# Walking the interface of a minibinder for an Aha1-family protein

The target, an Activator of Hsp90 ATPase 1 family protein (possibly one domain of it): MSAAVMVGITLDVEPEEAFRLFTEEVDVWWQRGPKFRFRPRAHGTMKFEPGEGGRLVEIYDEAKGDLYEVGRILVWEPGHRLVFEWRGPNFREGQVTEVELKFKAVDAGTRITLEHRGWETLPQDHPARHGLSDRAFLTMQGGWWEEQLVAMRGKVGREGR

The starting minibinder, 63 residues long: MKLVFILDLGVKKMKKKELEFVKKLLKDVKKDKDVDLIIIPIQSKDKKEMEKVKKALKKVLQE

Structure prediction before any mutation:
């Protein structure tokens, strides 16, 4: 069964700046703690390695190469589109999802449409599903992204306030 | 405080009239000044129907 969640939000910045904020500023807005970060006890730095073939990572010790790889970047189109793979904690081989963002200029700034898809690659009893039905899980995952995107938008407002 | 709208779609074989109704609802919600964030959970056993619905709703969101 195919499973995805789409989330839409509007930011009061141009598409190129929205893309920059999402990617270059990821460590600033990506919330901390066990709900959002990949090693709950470590103080890591989130980073997009720019360009197709780069990665989204959380770095704990750069000199030792100690990092968590979230996924590979499949599409990197500044101001327009970003697609990257997502492997959460406890994902096994063959279990991968994709996150796609589209950035569109609108009168109020930028409309960001996010789709997190491929959840059918995870079995129903996978720990990442928290024992929820497919419907409840997708709604919760949408809320998870909502919290993150609202945090990112708050970073824009903080600079403009 | 702006509102979050949740449109929960269990996509079974959706008739043309049903898809047009959902598209119209999303267009109306998107125009609502008090709605700031839209969440659309989607699942389907029919991969072709899923992609059709996703494509239609993405187009509405991007307009």
């Amino acid at each position: 069964m195919s499973a995805a969640v789409m989330v839409g939000i509007t930011l009061d910045v141009e598409p190129e700046e929205a893309f920059r904020l999402f990617t270059e500023e990821v460590d600033v807005w990506w919330q901390r703690g066990p709900k959002f970060r990949f090693r709950p006890r470590a103080h890591g730095t989130m980073k997009f390695e720019p360009g197709e073939g780069g990665r989204l990572v959380e770095i704990y010790d750069e000199a030792k190469g100690d990092l968590y790889e979230v996924g590979r970047i499949l599409v990197w189109e500044p101001g327009h589109r970003l697609v990257f793979e997502w492997r959460g904690p406890n994902f096994r081989e063959g279990q991968v999802t994709e996150v796609e963002l589209k950035f569109k200029a609108v009168d109020a700034g930028t409309r960001i449409t996010l789709e997190h898809r491929g959840w059918e690659t995870l079995p129903q009893d996978h720990p990442a599903r928290h024992g929820l039905s497919d419907r409840a899980f997708l709604t919760m995952q949408g809320g998870w992204w909502e919290e993150q995107l609202v945090a990112m938008r708050g970073k824009v407002g903080r600079e403009g306030r | 405080m702006k509102l979050v709208f949740i449109l929960d779609l269990g996509v079974k074989k959706m008739k043309k009239k049903e898809l047009e109704f959902v598209k119209k609802l999303l267009k109306d919600v998107k125009k609502d000044k008090d709605v700031d964030l839209i969440i659309i959970p989607i699942q389907s056993k029919d991969k072709k129907e899923m992609e059709k619905v996703k494509k239609a709703l993405k187009k509405v969101l991007q307009e």

The site centres on a target strand running from Ser2 to Thr10. On one side lies a helical surface stretching from Asp134 to Arg153, and on the other a sheet face bearing Lys102, Lys104, Arg111, Thr113 and Glu115. The binder's third strand pairs with the target strand through backbone hydrogen bonds, while its second helix lies over the sheet.

All structures and binding changes here are computed predictions, not experimental observations. Each design is built on, and compared with, the template: the best design so far.

## The paired strand and its neighbours

The first design, D8W+L37S+I42N, is predicted to bind more weakly. In the template, binder Asp8 touches target Arg135, Leu37 rests against target Val7, Ile9 and Glu146, and Ile42 pairs with target Ala4. The variant cannot be placed reliably. Making two hydrophobic strand residues polar may be costly, but the substitutions cannot be judged separately.

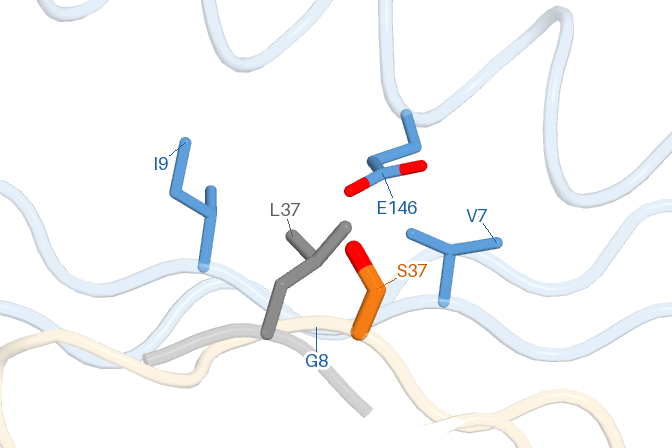
L37S near target Val7, Ile9 and Glu146, with the old side chain gray, the new one orange and target residues blue. The close-ups each come from a single predicted structure, whose polar contacts are dashed; a bond that most other predictions lack is treated as absent in the text.

I40K is also predicted to bind more weakly. Binder Ile40 meets target Met6 through both backbone and side chain, whereas the lysine variant has no dependable pose. A charge is probably unwelcome against this nonpolar neighbour.

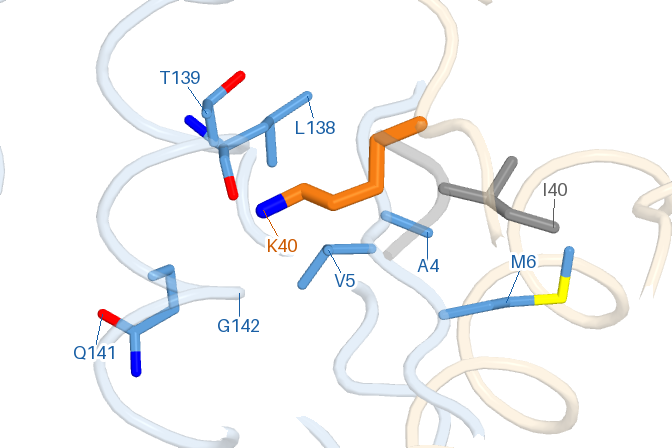
I40K laid onto the template's pose, near target Ala4, Val5 and Met6.

With P41K+Q43E+K58S, the modelled interface deteriorates. Binder Pro41 normally contacts target Leu138 and Thr139, Gln43 meets target Met1, and Lys58 forms salt bridges with target Glu100 and Glu115. The new pose is too uncertain to show which change matters.

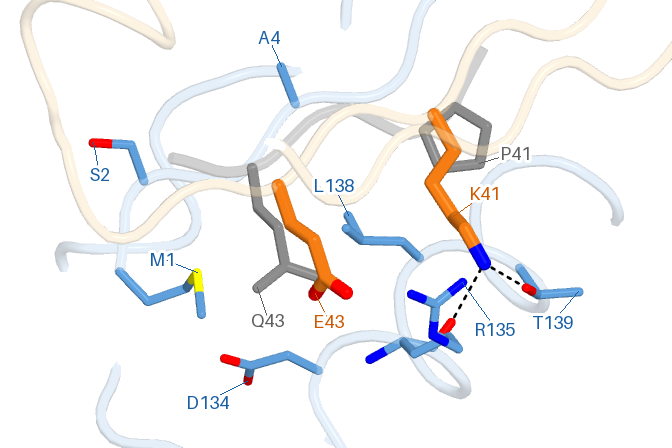
Q43E and P41K near target Met1, Asp134, Leu138 and Thr139.

L37M is predicted to bind more tightly. Methionine keeps the leucine's contacts with target Val7, Ile9 and Glu146, and binder Leu61 gains one with target Thr113. A flexible hydrophobic chain may settle better here, although the local contacts show no clear cause. This design becomes the template.

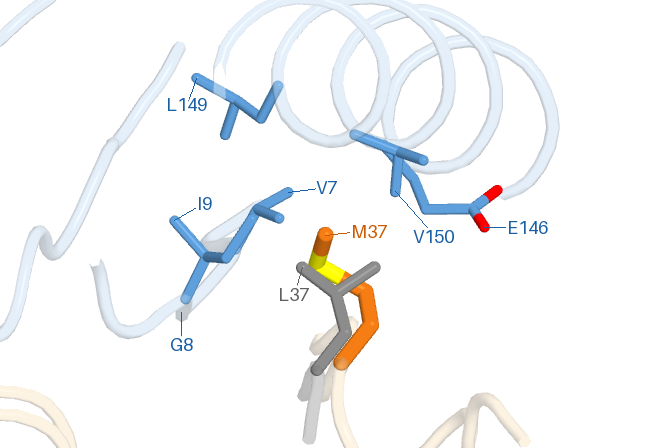
L37M among target Val7, Ile9, Glu146 and Leu149.

For I40F+K54Y+L61R, the modelled interface deteriorates sharply. The substitutions enlarge the side chain beside target Met6, remove a salt bridge to target Glu115, and put a positive charge where binder Leu61 meets target Thr113 and Arg111. No trustworthy pose emerges, and any of them could contribute.

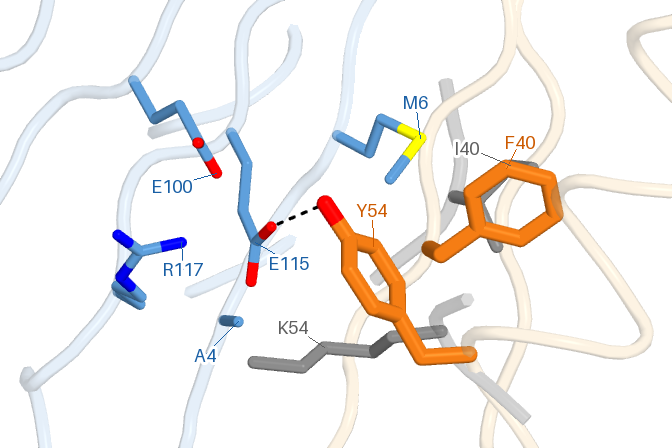
K54Y and I40F near target Met6, Glu115 and Arg117.

I40V is predicted to bind more weakly. Valine keeps both the backbone pairing and the side-chain contact with target Met6, but neighbouring binder Ile39 loses target Val7. Together with I40K, this suggests that position 40 needs the right size as well as nonpolar character.

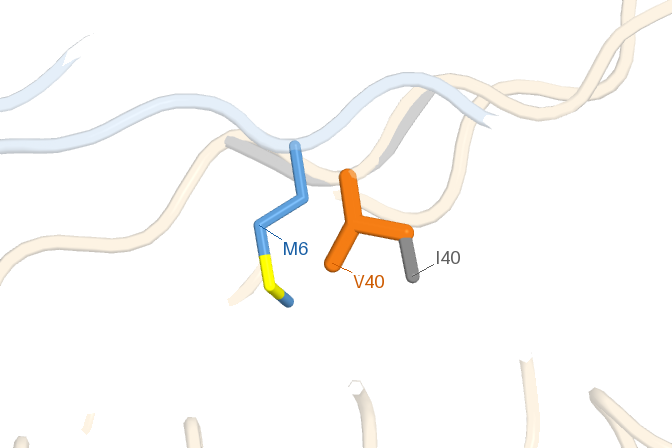
I40V beside target Met6.

## The flanks of the strand pair

Q62F leaves predicted binding about the same. Binder Gln62 touches target Thr113, and the phenylalanine extends to target Lys102 and Lys104, whose long aliphatic stems can support a ring. However, binder Leu61 loses Thr113 and binder Lys54 comes close to the like charge of target Arg117, perhaps cancelling the benefit. The template stays.

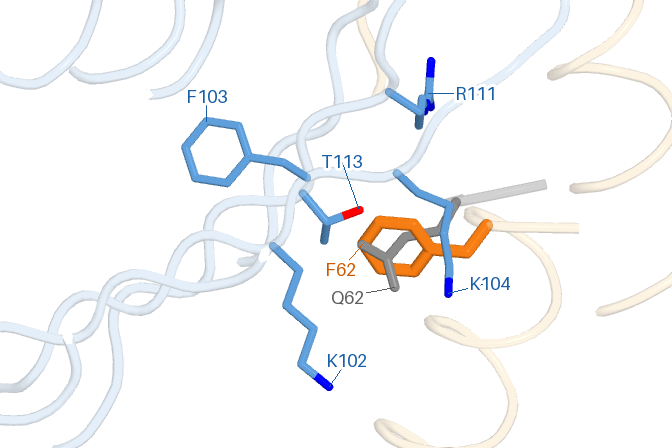
Q62F near target Lys102, Lys104 and Thr113.

With V4T+D8I+K30M, the modelled interface improves. Binder Val4 only grazes target Thr139, whereas threonine hydrogen-bonds to target Glu146. Ile8 trades the aspartate's salt bridge with target Arg135 for nonpolar contact, and Met30 removes a positive charge near target Arg111. Each could help, and together they outweigh the loss of binder Lys2's salt bridge to Glu146 and binder Met37's contact with target Val7. All three enter the template.

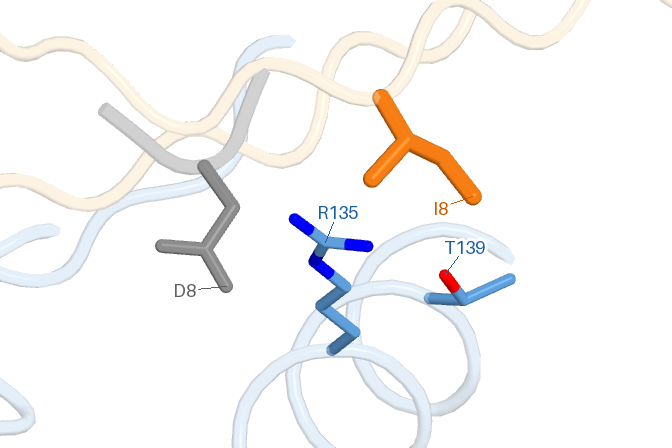
D8I near target Arg135 and Thr139, with the old binder laid onto the new pose.

Predicted binding is essentially unchanged by Q43L. Binder Gln43 contacts target Met1, and leucine also reaches target Ala3, Asp134, Arg135 and Leu138. The wider footprint earns nothing, possibly because this patch is partly charged, and the substitution is not kept.

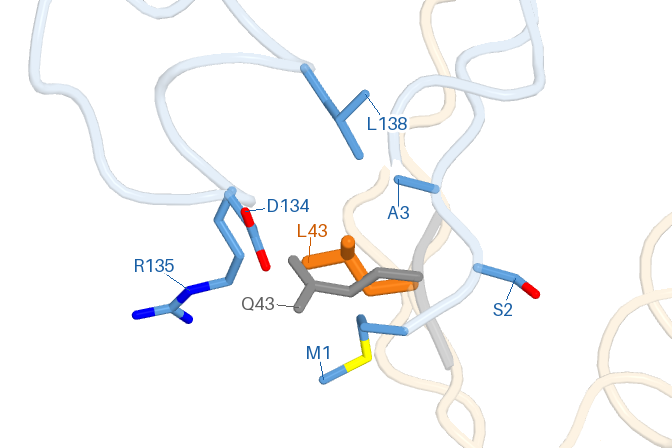
Q43L among target Met1, Ala3, Asp134, Arg135 and Leu138.

L61R, on its own, is predicted to bind much more weakly. Binder Leu61 lies against target Thr113, with a backbone hydrogen bond to target Arg111, and the arginine variant has no reliable placement. A long cation probably fits poorly beside this basic part of the sheet. It could also account for the earlier result with I40F+K54Y+L61R, though that does not clear the other two substitutions.

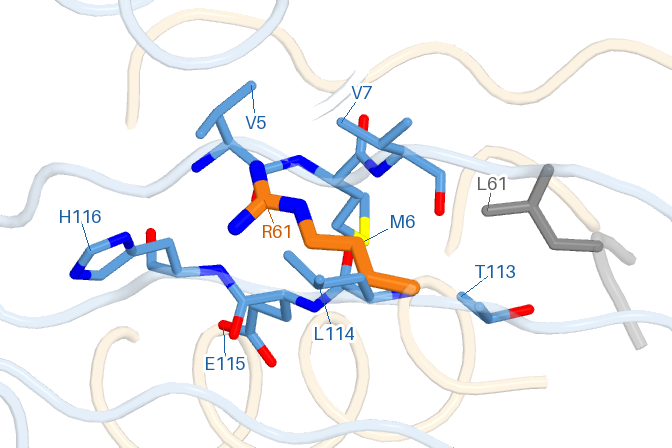
L61R laid onto the template's pose, near target Met6, Thr113 and Glu115.

G10E+K58L+Q62F is predicted to bind more tightly. Binder Glu10 just brushes target Met1, where glycine has no steady contact. Leu58 gives up the lysine's salt bridges, escapes its repulsion with target Arg117, and sits against target Met6 and Thr113. Phe62 exchanges a hydrogen bond to Thr113 for broad contact with target Lys102, Lys104, Arg111 and Thr113, while binder Ile40 and Leu57 lose touch with Met6.

Since Q62F alone is neutral on an earlier template, the gain may come from its partners or from the combination. All three are carried forward.

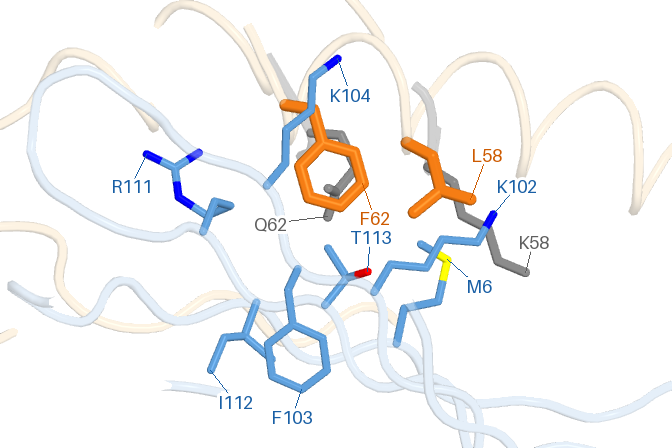
Q62F and K58L over target Met6, Lys102, Lys104, Arg111 and Thr113.

## The ends of the paired strand and the adjoining helix

S44H makes the modelled interface deteriorate markedly. Histidine preserves the serine's backbone pairing with target Ser2, and binder Glu10 even gains a salt bridge with target Arg135. The contacts do not explain the drop; the end of the strand may simply have little tolerance for bulk.

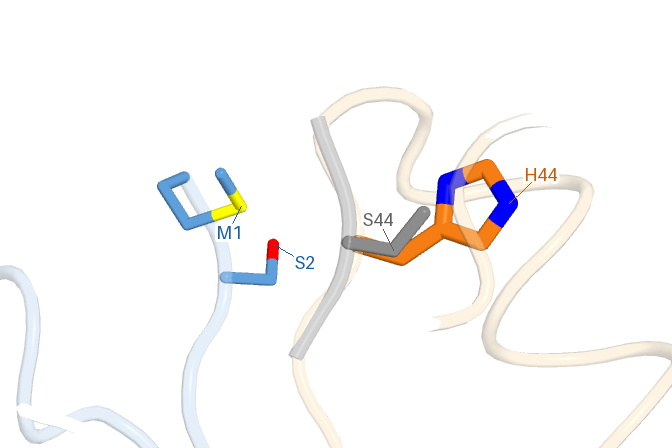
S44H beside target Met1 and Ser2.

D36H+M50T+K54H is predicted to bind far more weakly. It replaces binder Asp36 and Lys54, the salt-bridge partners of target Arg153 and Glu115, and shortens binder Met50, which covers target Ser2 and Ala4. With no credible pose for the variant, the cost cannot be divided among them.

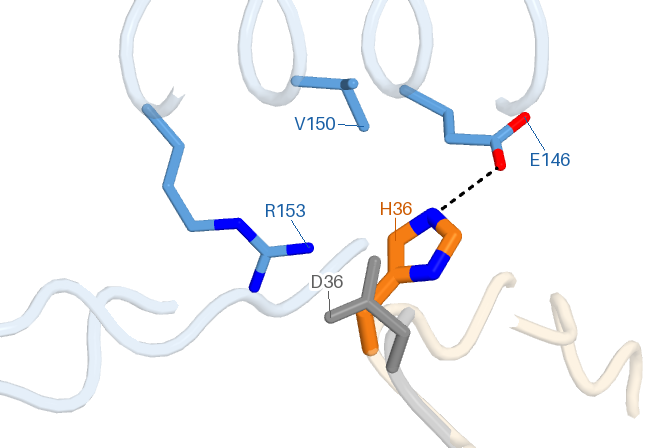
D36H near target Glu146, Val150 and Arg153.

The modelled interface also deteriorates greatly with Q43S+S44Y+K45W. Binder Gln43 in this template hydrogen-bonds to target Asp134 and contacts target Met1 and Leu138; serine loses that bond and barely reaches the surface. Tyr44 keeps the pairing with target Ser2, and Trp45 touches Met1 as the lysine does. A ring at position 44 again accompanies a large drop, but the shortened residue 43 or the tryptophan may share the responsibility.

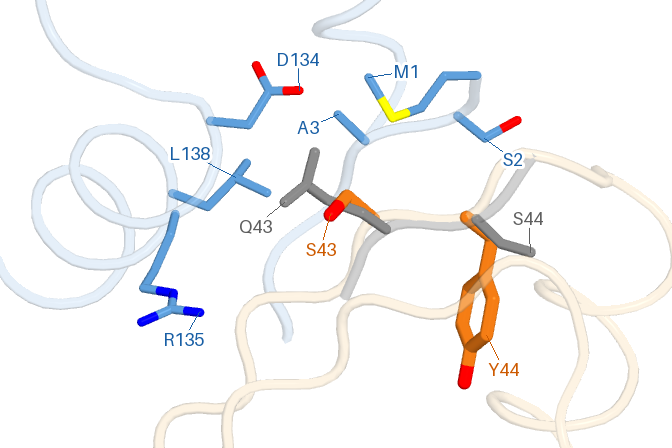
Q43S and S44Y near target Met1, Ser2, Asp134 and Leu138.

K45E makes no appreciable difference to predicted binding. Lysine and glutamate both touch target Met1, so the sign of the charge seems unimportant in this binder loop. The template keeps Lys45.

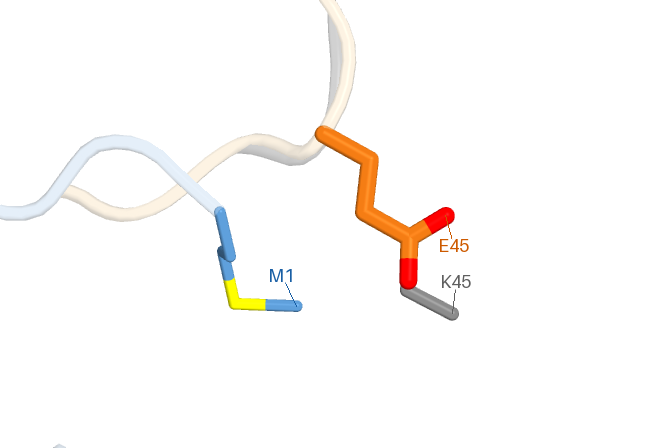
K45E beside target Met1.

M50F is predicted to bind more tightly. Binder Met50 covers target Ser2 and Ala4, and phenylalanine adds target Ala3. These small residues plausibly leave room for a flat ring. The binder's strand also adjusts: Met37 regains target Val7, Ile40 regains target Met6, and Ile42 contacts Ala4. Meanwhile, Met37 loses target Val150, Pro41 loses target Thr139, and Gln43 loses its hydrogen bond to target Asp134. Phe50 joins the template.

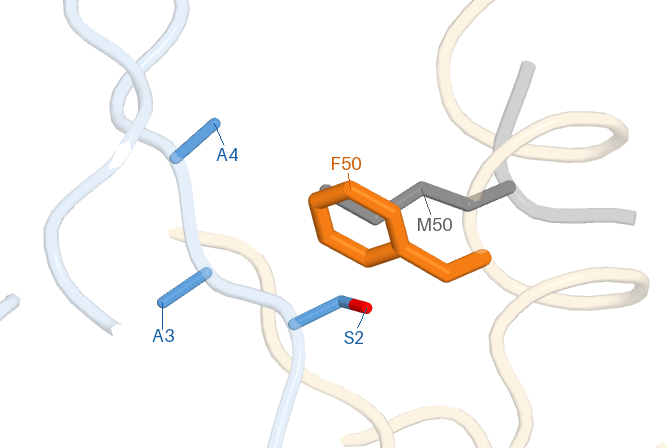
M50F over target Ser2, Ala3 and Ala4.

With D36R, the modelled interface holds about steady. Binder Asp36 forms a salt bridge with target Arg153. Arginine instead pairs with target Glu146, touches target Val150 and makes a backbone hydrogen bond to Arg153. Charge reversal is apparently tolerated because an opposite charge is within reach either way. Asp36 stays.

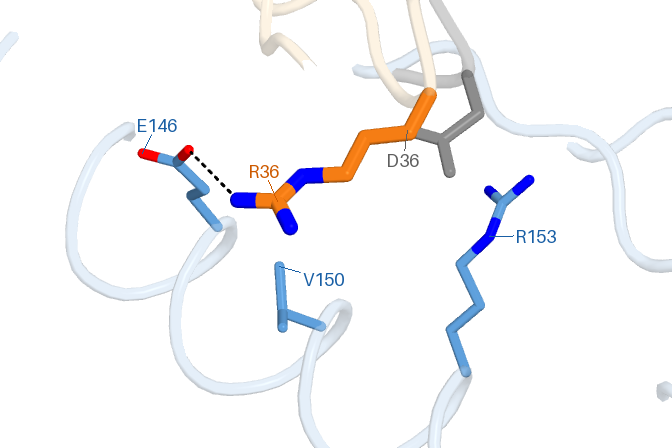
D36R among target Glu146, Val150 and Arg153.

## The whole interface

The best design carries V4T+D8I+G10E+K30M+L37M+M50F+K58L+Q62F. It is predicted to bind far more tightly than the starting minibinder, with a confidently modelled interface.

Its sequence: MKLTFILILEVKKMKKKELEFVKKLLKDVMKDKDVDMIIIPIQSKDKKEFEKVKKALLKVLFE

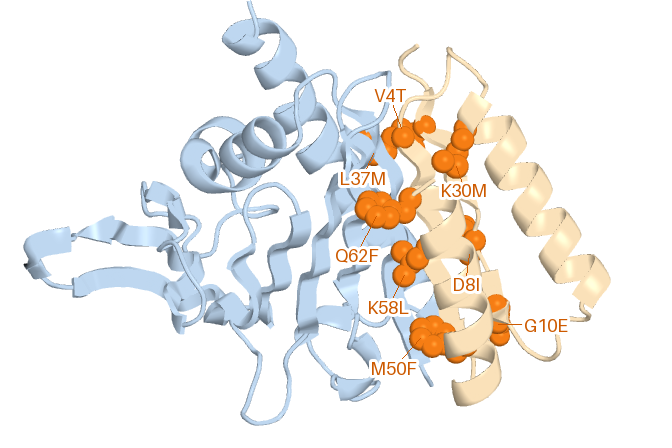
The final complex, with the target pale blue, the binder pale orange and side chains that differ from the start shown as orange spheres.

The predictions favor a binder strand whose residues 38, 40, 42 and 44 pair with the backbone of target Gly8, Met6, Ala4 and Ser2. Around that pairing they favor well-fitted hydrophobic side chains: methionine at binder position 37 against target Val7 and Ile9, isoleucine at 40 beside target Met6, phenylalanine at 50 over the target's small N-terminal residues, and leucine at 61.

Leu58 and Phe62 on the binder's helix, and Thr4 facing target Glu146, belong to favored combinations, so their individual worth is less certain. The final model also keeps salt bridges from binder Asp36 to target Arg153 and from binder Lys54 to target Glu115, although positions 36 and 45 both accept a reversed charge.

The predictions disfavor lysine or the smaller valine at binder position 40, arginine at 61, and histidine, perhaps any bulky ring, at 44. Touching more of the target is not enough in itself, as Leu43 illustrates: the favored side chains appear to match the space and chemistry available while leaving the strand pairing intact.